Target, the ribosome hibernation promoting factor from Pseudomonadota: MNLTISGHHLEVTPAIRDYVSGKLDRVKRHFDHVIKVTVIMQVEKLVHKVEATLHVKGHDFHARSEDGNMYAAIDLLADKLDRQIVRHKEKSSDVHQDGGGLKHRPSESPA

Starting antibody Fv, with heavy (HC) and light (LC) chains each numbered sequentially: VH: QVQLVQSGAEVKKPGASVKVSCKAFGYTFTDHLIHWVRQAPGQGLEWVGWIMPKSGFTNYAQKFQGRVTMTRDTSISTAYMELSRLRSDDTAVYYCARQARPYDYFDIWGQGTMVTVSS VL: DIQMTQSPSSVSASVGDRVTIACRASESVSSKLNWYQQRPGKAPQLLIYAASTLQSGVPSRFSGSGSGTDFTLTINSLQPEDFATYYCQQSYSRELTFGGGTKLEIK

Co-folded model of the target and the binder:
Amino acid sequence: MNLTISGHHLEVTPAIRDYVSGKLDRVKRHFDHVIKVTVIMQVEKLVHKVEATLHVKGHDFHARSEDGNMYAAIDLLADKLDRQIVRHKEKSSDVHQDGGGLKHRPSESPA
Amino acid sequence: QVQLVQSGAEVKKPGASVKVSCKAFGYTFTDHLIHWVRQAPGQGLEWVGWIMPKSGFTNYAQKFQGRVTMTRDTSISTAYMELSRLRSDDTAVYYCARQARPYDYFDIWGQGTMVTVSS
Amino acid sequence: DIQMTQSPSSVSASVGDRVTIACRASESVSSKLNWYQQRPGKAPQLLIYAASTLQSGVPSRFSGSGSGTDFTLTINSLQPEDFATYYCQQSYSRELTFGGGTKLEIK
Repeated sequence: MNLTISGHHLEVTPAIRDYVSGKLDRVKRHFDHVIKVTVIMQVEKLVHKVEATLHVKGHDFHARSEDGNMYAAIDLLADKLDRQIVRHKEKSSDVHQDGGGLKHRPSESPA
Repeated sequence: QVQLVQSGAEVKKPGASVKVSCKAFGYTFTDHLIHWVRQAPGQGLEWVGWIMPKSGFTNYAQKFQGRVTMTRDTSISTAYMELSRLRSDDTAVYYCARQARPYDYFDIWGQGTMVTVSS
Repeated sequence: DIQMTQSPSSVSASVGDRVTIACRASESVSSKLNWYQQRPGKAPQLLIYAASTLQSGVPSRFSGSGSGTDFTLTINSLQPEDFATYYCQQSYSRELTFGGGTKLEIK
């Protein structure tokens, strides 16, 4: 996994790194190849702000979230990314585009 | 006015389950985490977990993993906590609490629901 | 999980006294520490968040200090309405934890 996590005004502990990695693993399973995942985490006045860019062939997915609870911010981030990817897969499926490395489920279309 | 209103007291036998409800008033239910905290008679506060009403995501204290289920119904602004395989030491007042956004503290608490587990 | 130890477990004091309550975390929680007051038969209410920030409407006789592992709540000039149980709570880790509580009794 090519995952970069940067922290601004916070220590990215092994516990935080493992939590982020685990949540993003589910998101990355939509793709055959993920080129890079960049996560930026920061604390501002004790509010946790997280953002991520998921780079795949031909497309980037980007999301931001914030919460006073770090783990809730990470969960929300993963949820936002997942929703963007699902929407993008539905658009690609509808117009038969050559989507940026998306995996097509055998039973996803009415086939 | 902002408030959380919980369901009434419950008396249960060991081995049963209980489901407590928490209805939100006066704010956008999907904008805030709902936490569940319990307090056994004469004891301190114990965090059970949270639910994110927008997504349905949950996070539970390890002690309750496998026995607790938190759900919500956004159409009626209500959160639920179900605790299964009840034991006598699950006897407690169960509170729901709203997390202040974008902070980490609980700014609105329900009135509490007494759950009594006895043979 | 992060264990929170409060001391003392109870204290008896007179109106006008200064009372200090300690809270120690088993590992650093940075400044992610909140203080709640619970009056008998009532739900808890927030007093202080982020270790030292008073919630709106909380009297200035309450103050909080500390960071990392060692925190204190101080009540200056104790009033009759201040007898209650006080809880610290860390919000740093995935599993949120409370201290055991400090019961403040007014003589």

All structures and binding changes described here were computed predictions, not experimental observations.

The first step combined HC D104L, LC K32Y and LC E95V and was predicted to improve binding. HC L104 lay against target N69, whereas the aspartate had met G68. LC Y32 kept the lysine's hydrogen bonds to target H48 and the L46 backbone, gave up the bond to the G68 backbone, and added packing against L46 and H48. LC position 95 made no lasting contact in either form. Elsewhere, HC W50 gained contacts with target N69, Y71 and D75, while HC L33 and M52 left target A72 and HC N59 lost its hydrogen bond to target Y19. Better nonpolar packing may explain the gain, though no substitution could be credited alone. All three entered the baseline.

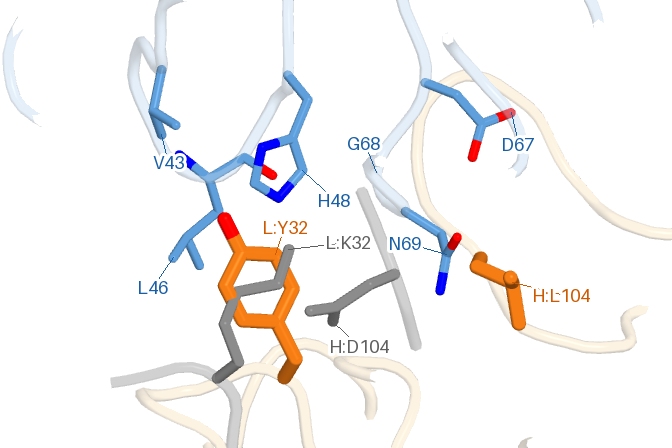
LC K32Y and HC D104L near target L46, H48, G68 and N69, with old side chains gray, new ones orange and target residues blue. Throughout, dashed lines are the polar contacts of just the one model drawn; some don't hold up in repeat predictions, and the text doesn't count them.

LC Y32R was predicted to impair binding severely. The arginine still met target L46 and H48, but its backbone hydrogen-bond partner switched from L46 to G68. HC W50 also lost contact with target N69, and HC F57 with target D79. A flat ring probably suited this patch better than a flexible, charged chain, and the tyrosine stayed.

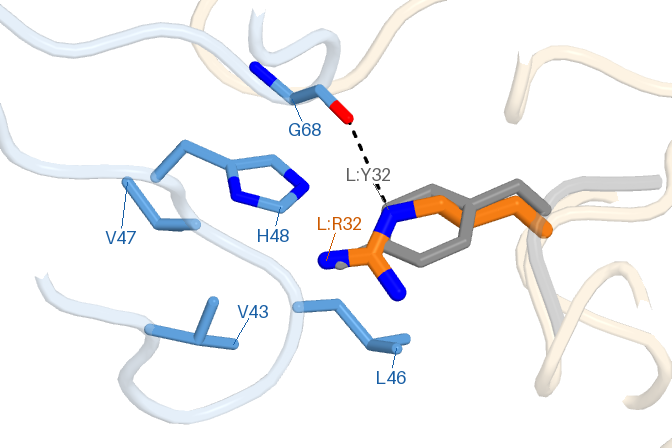
LC Y32R beside target L46, V47, H48 and G68.

The next step, HC N59L, was predicted to be strongly deleterious. The asparagine had rested against target Y19, whereas the leucine found no stable partner. HC W50 lost its hydrogen bond to target D75 and its contact with N69, and new contacts with target A72 and the E66 backbone did not compensate. The polar amide may have helped seat this part of CDR-H2.

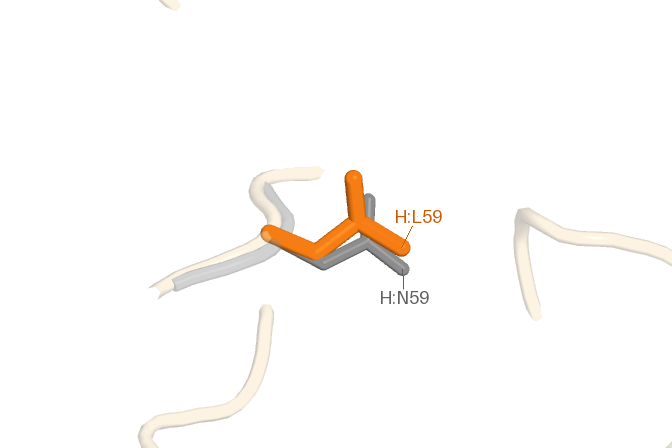
HC N59L, with the old binder laid onto the new pose.

With LC Y32P, binding was predicted to diminish sharply. Proline kept none of the tyrosine's contacts with target L46 and H48, and the binder shifted on the target. It has neither the reach nor the hydroxyl of tyrosine, and its constrained backbone may also have distorted CDR-L1.

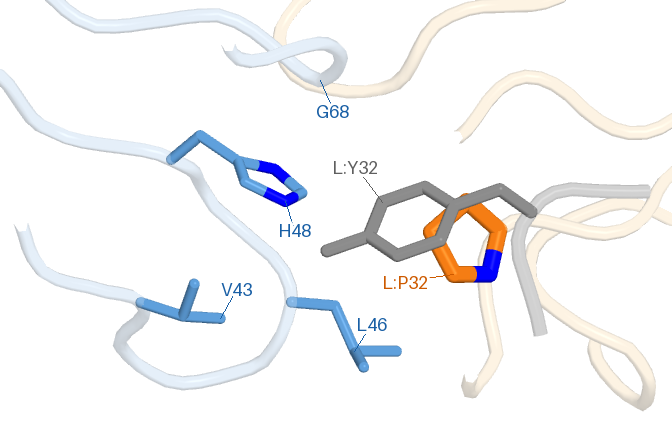
LC Y32P with target V43, L46, H48 and G68.

LC R94S, in CDR-L3, was predicted to impair binding greatly. The arginine had lain against target Y19 and Y71, and serine was plausibly too short to cover those rings. The variant could not be placed reliably on the target, so this inference rested on the old contacts.

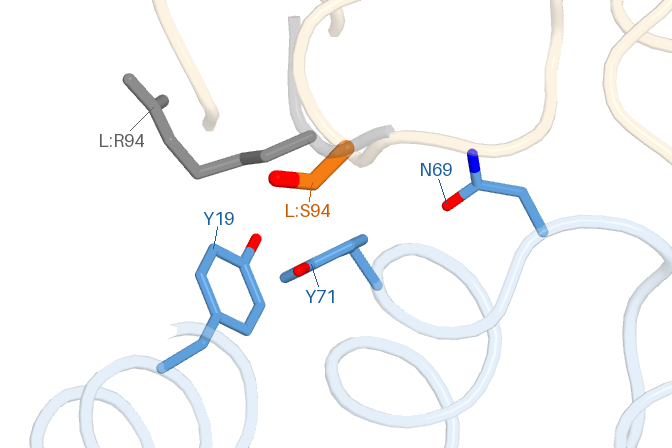
LC R94S laid onto the baseline pose, near target Y19, N69 and Y71.

Together, HC Q99N, HC P102G and LC S31F were predicted to be highly deleterious. In the baseline, HC Q99 hydrogen-bonded to target D67, HC P102 met target V47 and bonded backbone to backbone with G68, and LC S31 touched target L46. No dependable arrangement emerged for the variant. A shorter amide, a looser CDR-H3 or a crowding phenyl ring could each have been responsible.

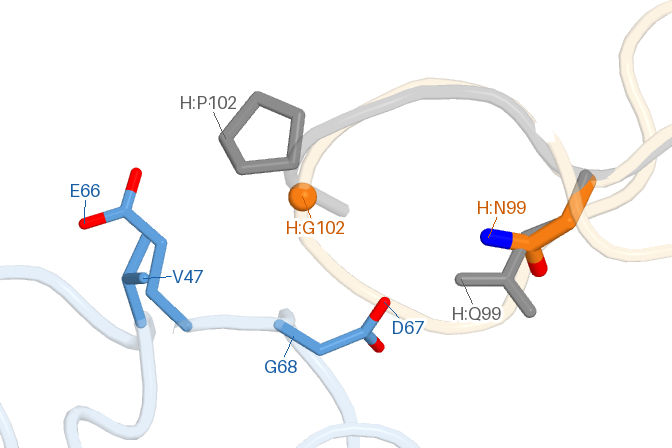
HC P102G and Q99N laid onto the baseline pose, beside target V47, D67 and G68.

LC S91D was predicted to diminish binding substantially. The serine had hydrogen-bonded through its backbone to target N69, and the variant's position was uncertain. Aspartate could in principle make the same backbone bond, so the cost may have come from fitting a charged group into a confined space.

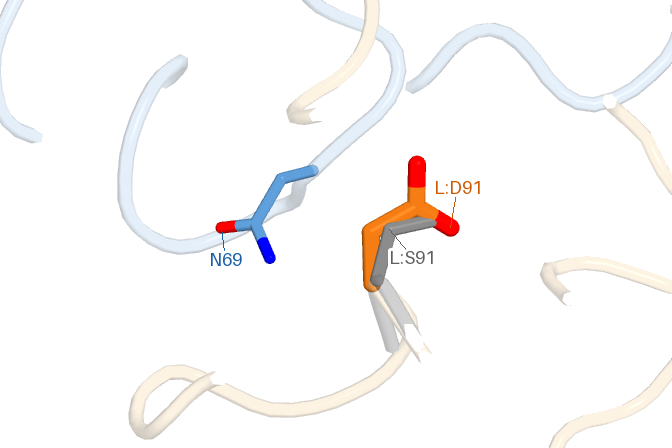
LC S91D laid onto the baseline pose, next to target N69.

HC L104I came next and was predicted to be very deleterious. Isoleucine contacted target G68 instead of N69, as the original aspartate had. Hydrogen bonds from HC W50 to target D75 and from the HC T58 backbone to target K23 disappeared. Since leucine and isoleucine are similarly hydrophobic, shape was the likelier cause, with branching next to the backbone fitting poorly.

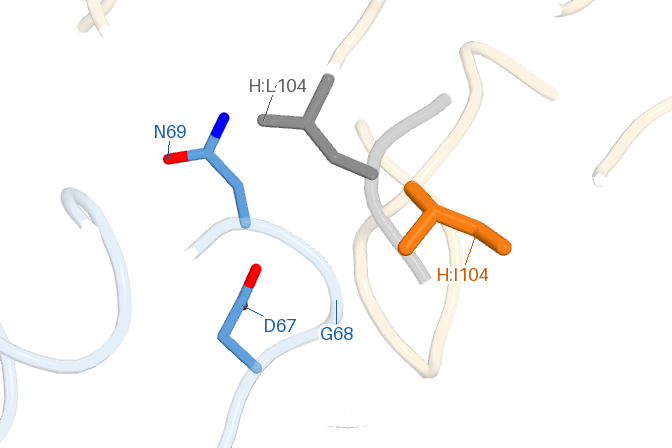
HC L104I with target D67, G68 and N69.

At the same position, HC L104R was predicted to impair binding heavily. The leucine had fitted against target N69, but the variant gave no trustworthy complex to compare. A long, charged side chain probably fitted this spot poorly, and leucine remained in the baseline.

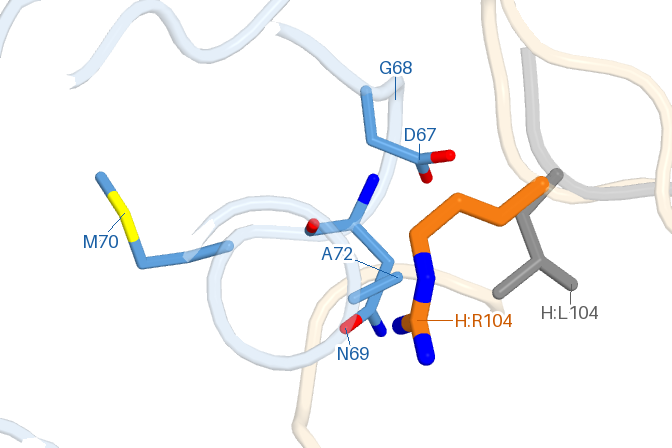
HC L104R laid onto the baseline pose, among target D67, G68, N69, M70 and A72.

A step joining HC M52Y, HC T58P and LC Y32R was predicted to diminish binding greatly. HC M52 had spanned target D75, L76 and D79, whereas the tyrosine reached only L76. HC P58 lost the backbone hydrogen bond to target K23, and HC W50 again lost its bond to target D75. LC R32 this time kept the bond to the target L46 backbone, so arginine did not always break it. That substitution had already been costly alone, leaving the share of the HC changes unknown.

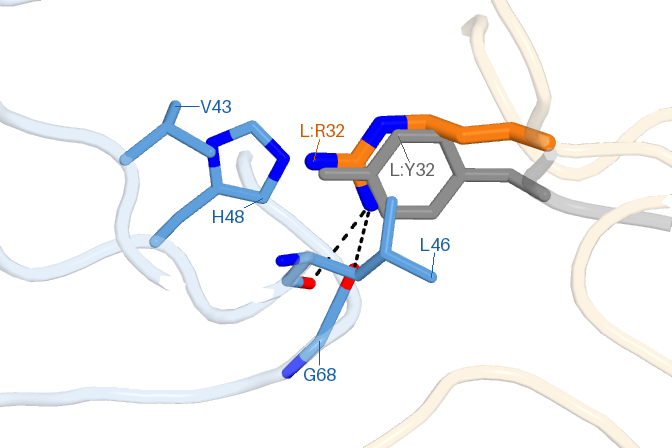
LC Y32R near target V43, L46, H48 and G68.

The combination of HC W50R, HC F57R and LC R94E was predicted to be roughly neutral. HC R50 formed a salt bridge with target D75 but lost the tryptophan's packing against N69 and Y71. HC R57 paired with target D79 while sitting near the positive charges of K23 and R26. LC E94 retained target Y71 but not Y19, and HC T58 lost its bond to target K23. The salt bridges may have offset the lost contacts and added repulsion. The baseline was unchanged.

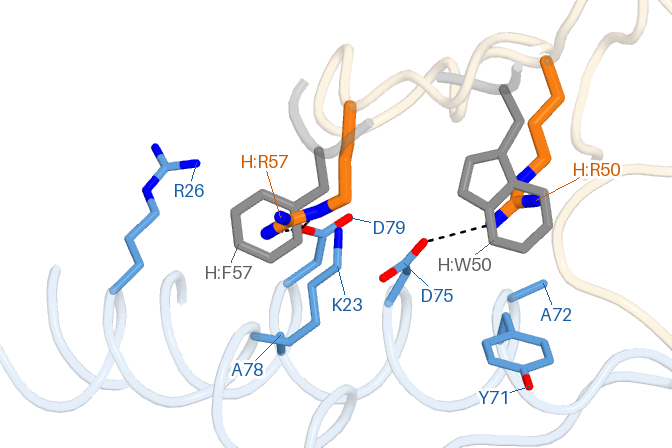
HC F57R and W50R with target K23, R26, Y71, D75 and D79.

When HC M52Y, HC R101Y and LC Y32R were made together, they were predicted to impair binding severely. HC R101 had only grazed target E66 and L76, while HC M52 and LC Y32 had been well engaged with a target helix and the L46 region, respectively. The variant's placement was too uncertain for contacts to explain the result, although LC Y32R alone might have sufficed.

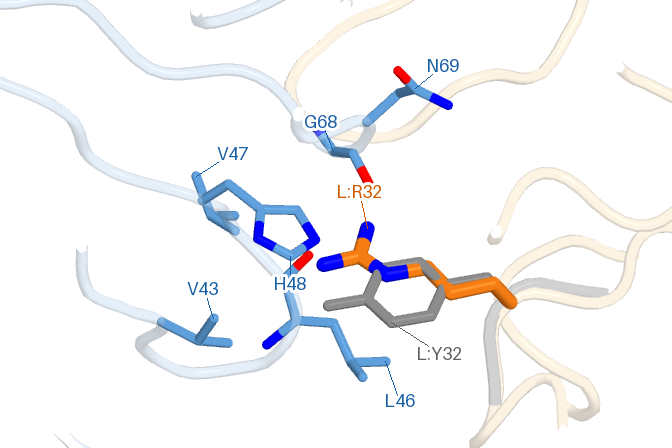
LC Y32R laid onto the baseline pose, near target L46, H48, G68 and N69.

HC G56E was predicted to boost binding. The glycine had made no persistent contact, and the glutamate only brushed target R26, while neighboring HC F57 gained packing against target K23. Attraction between the new carboxylate and these basic target residues may have settled CDR-H2 against the helix, though so light a contact was not a full explanation. The substitution joined the baseline.

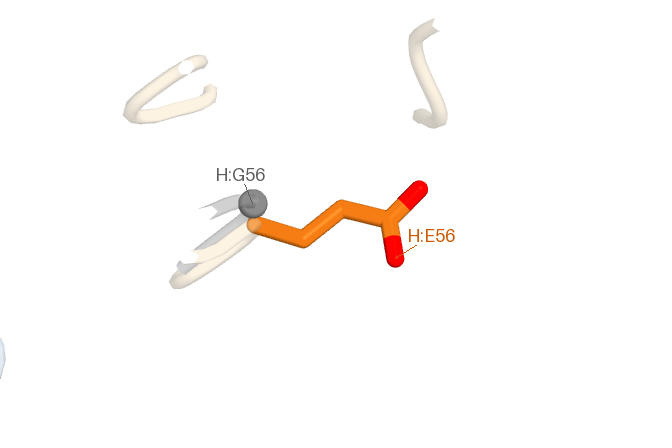
HC G56E in close-up.

HC M52Y, HC F57Y and LC S91T were jointly predicted to leave binding about the same. HC Y52 kept target L76 and D79 but lost D75. HC Y57 covered the same target residues as the phenylalanine, and LC T91 preserved the backbone bond to target N69. The largely conserved contacts suggested that these side chains were tolerated, at least together, but none was carried forward.

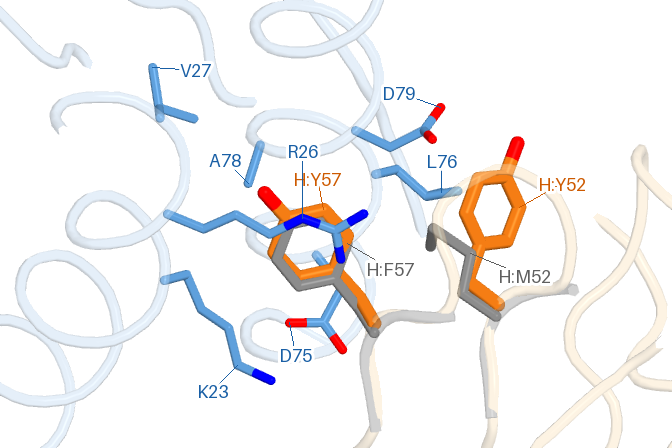
HC F57Y and M52Y beside target K23, R26, D75, L76 and D79.

LC S93R was predicted to be strongly deleterious. The serine's backbone hydrogen bond to target N69 vanished, and the arginine merely skimmed Y71. HC W50 lost target N69, HC M52 lost target D79, and HC S55 lost its backbone bond to target R26. A new salt bridge from HC R101 to target D67 and a hydrogen bond from HC N59 to target Y19 did not make up for this. The larger side chain probably disturbed the fit around target N69, and the serine stayed.

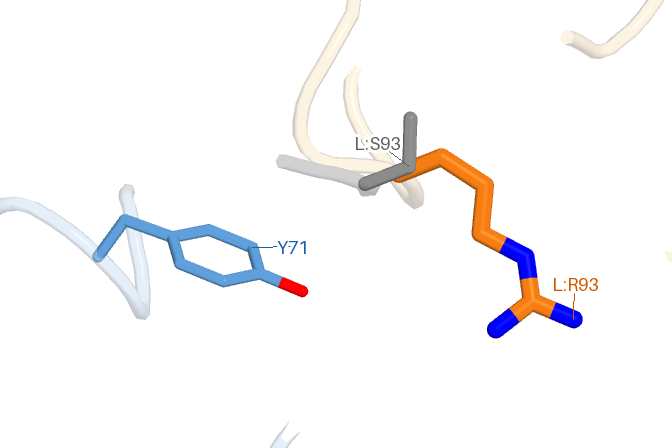
LC S93R next to target Y71.

The best design carried HC G56E, HC D104L, LC K32Y and LC E95V, which together were predicted to improve binding greatly over the start, with a confidently modelled interface. Its sequence was: VH: QVQLVQSGAEVKKPGASVKVSCKAFGYTFTDHLIHWVRQAPGQGLEWVGWIMPKSEFTNYAQKFQGRVTMTRDTSISTAYMELSRLRSDDTAVYYCARQARPYLYFDIWGQGTMVTVSS VL: DIQMTQSPSSVSASVGDRVTIACRASESVSSYLNWYQQRPGKAPQLLIYAASTLQSGVPSRFSGSGSGTDFTLTINSLQPEDFATYYCQQSYSRVLTFGGGTKLEIK

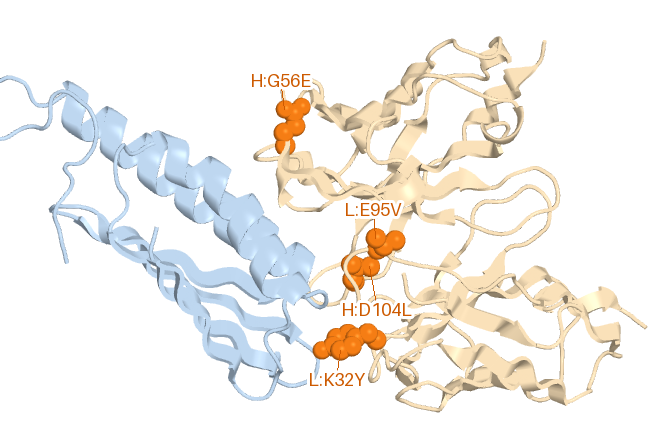
The whole final complex, with the target pale blue, the binder pale orange and side chains that differ from the start as orange spheres.

Overall, the predictions favored a close fit around the target loops carrying L46, G68 and N69. That meant tyrosine at LC 32 against target L46 and H48, leucine at HC 104 against target N69, and small residues at LC 91 and 93 whose backbones bonded to that asparagine. HC Q99 and P102 held target D67 and G68, although neither was varied alone.

On the target helices, the favored design placed HC W50, M52 and F57 over the stretch from Y71 to D79, with an acidic HC 56 near target R26. It kept asparagine at HC 59 against target Y19 and a long side chain at LC 94 against target Y71. Combinations with arginines at HC 50 and 57, or tyrosines at HC 52 and 57, at best broke even. The predictions argued against arginine or proline at LC 32, isoleucine or arginine at HC 104, leucine at HC 59, aspartate at LC 91, arginine at LC 93 and serine at LC 94.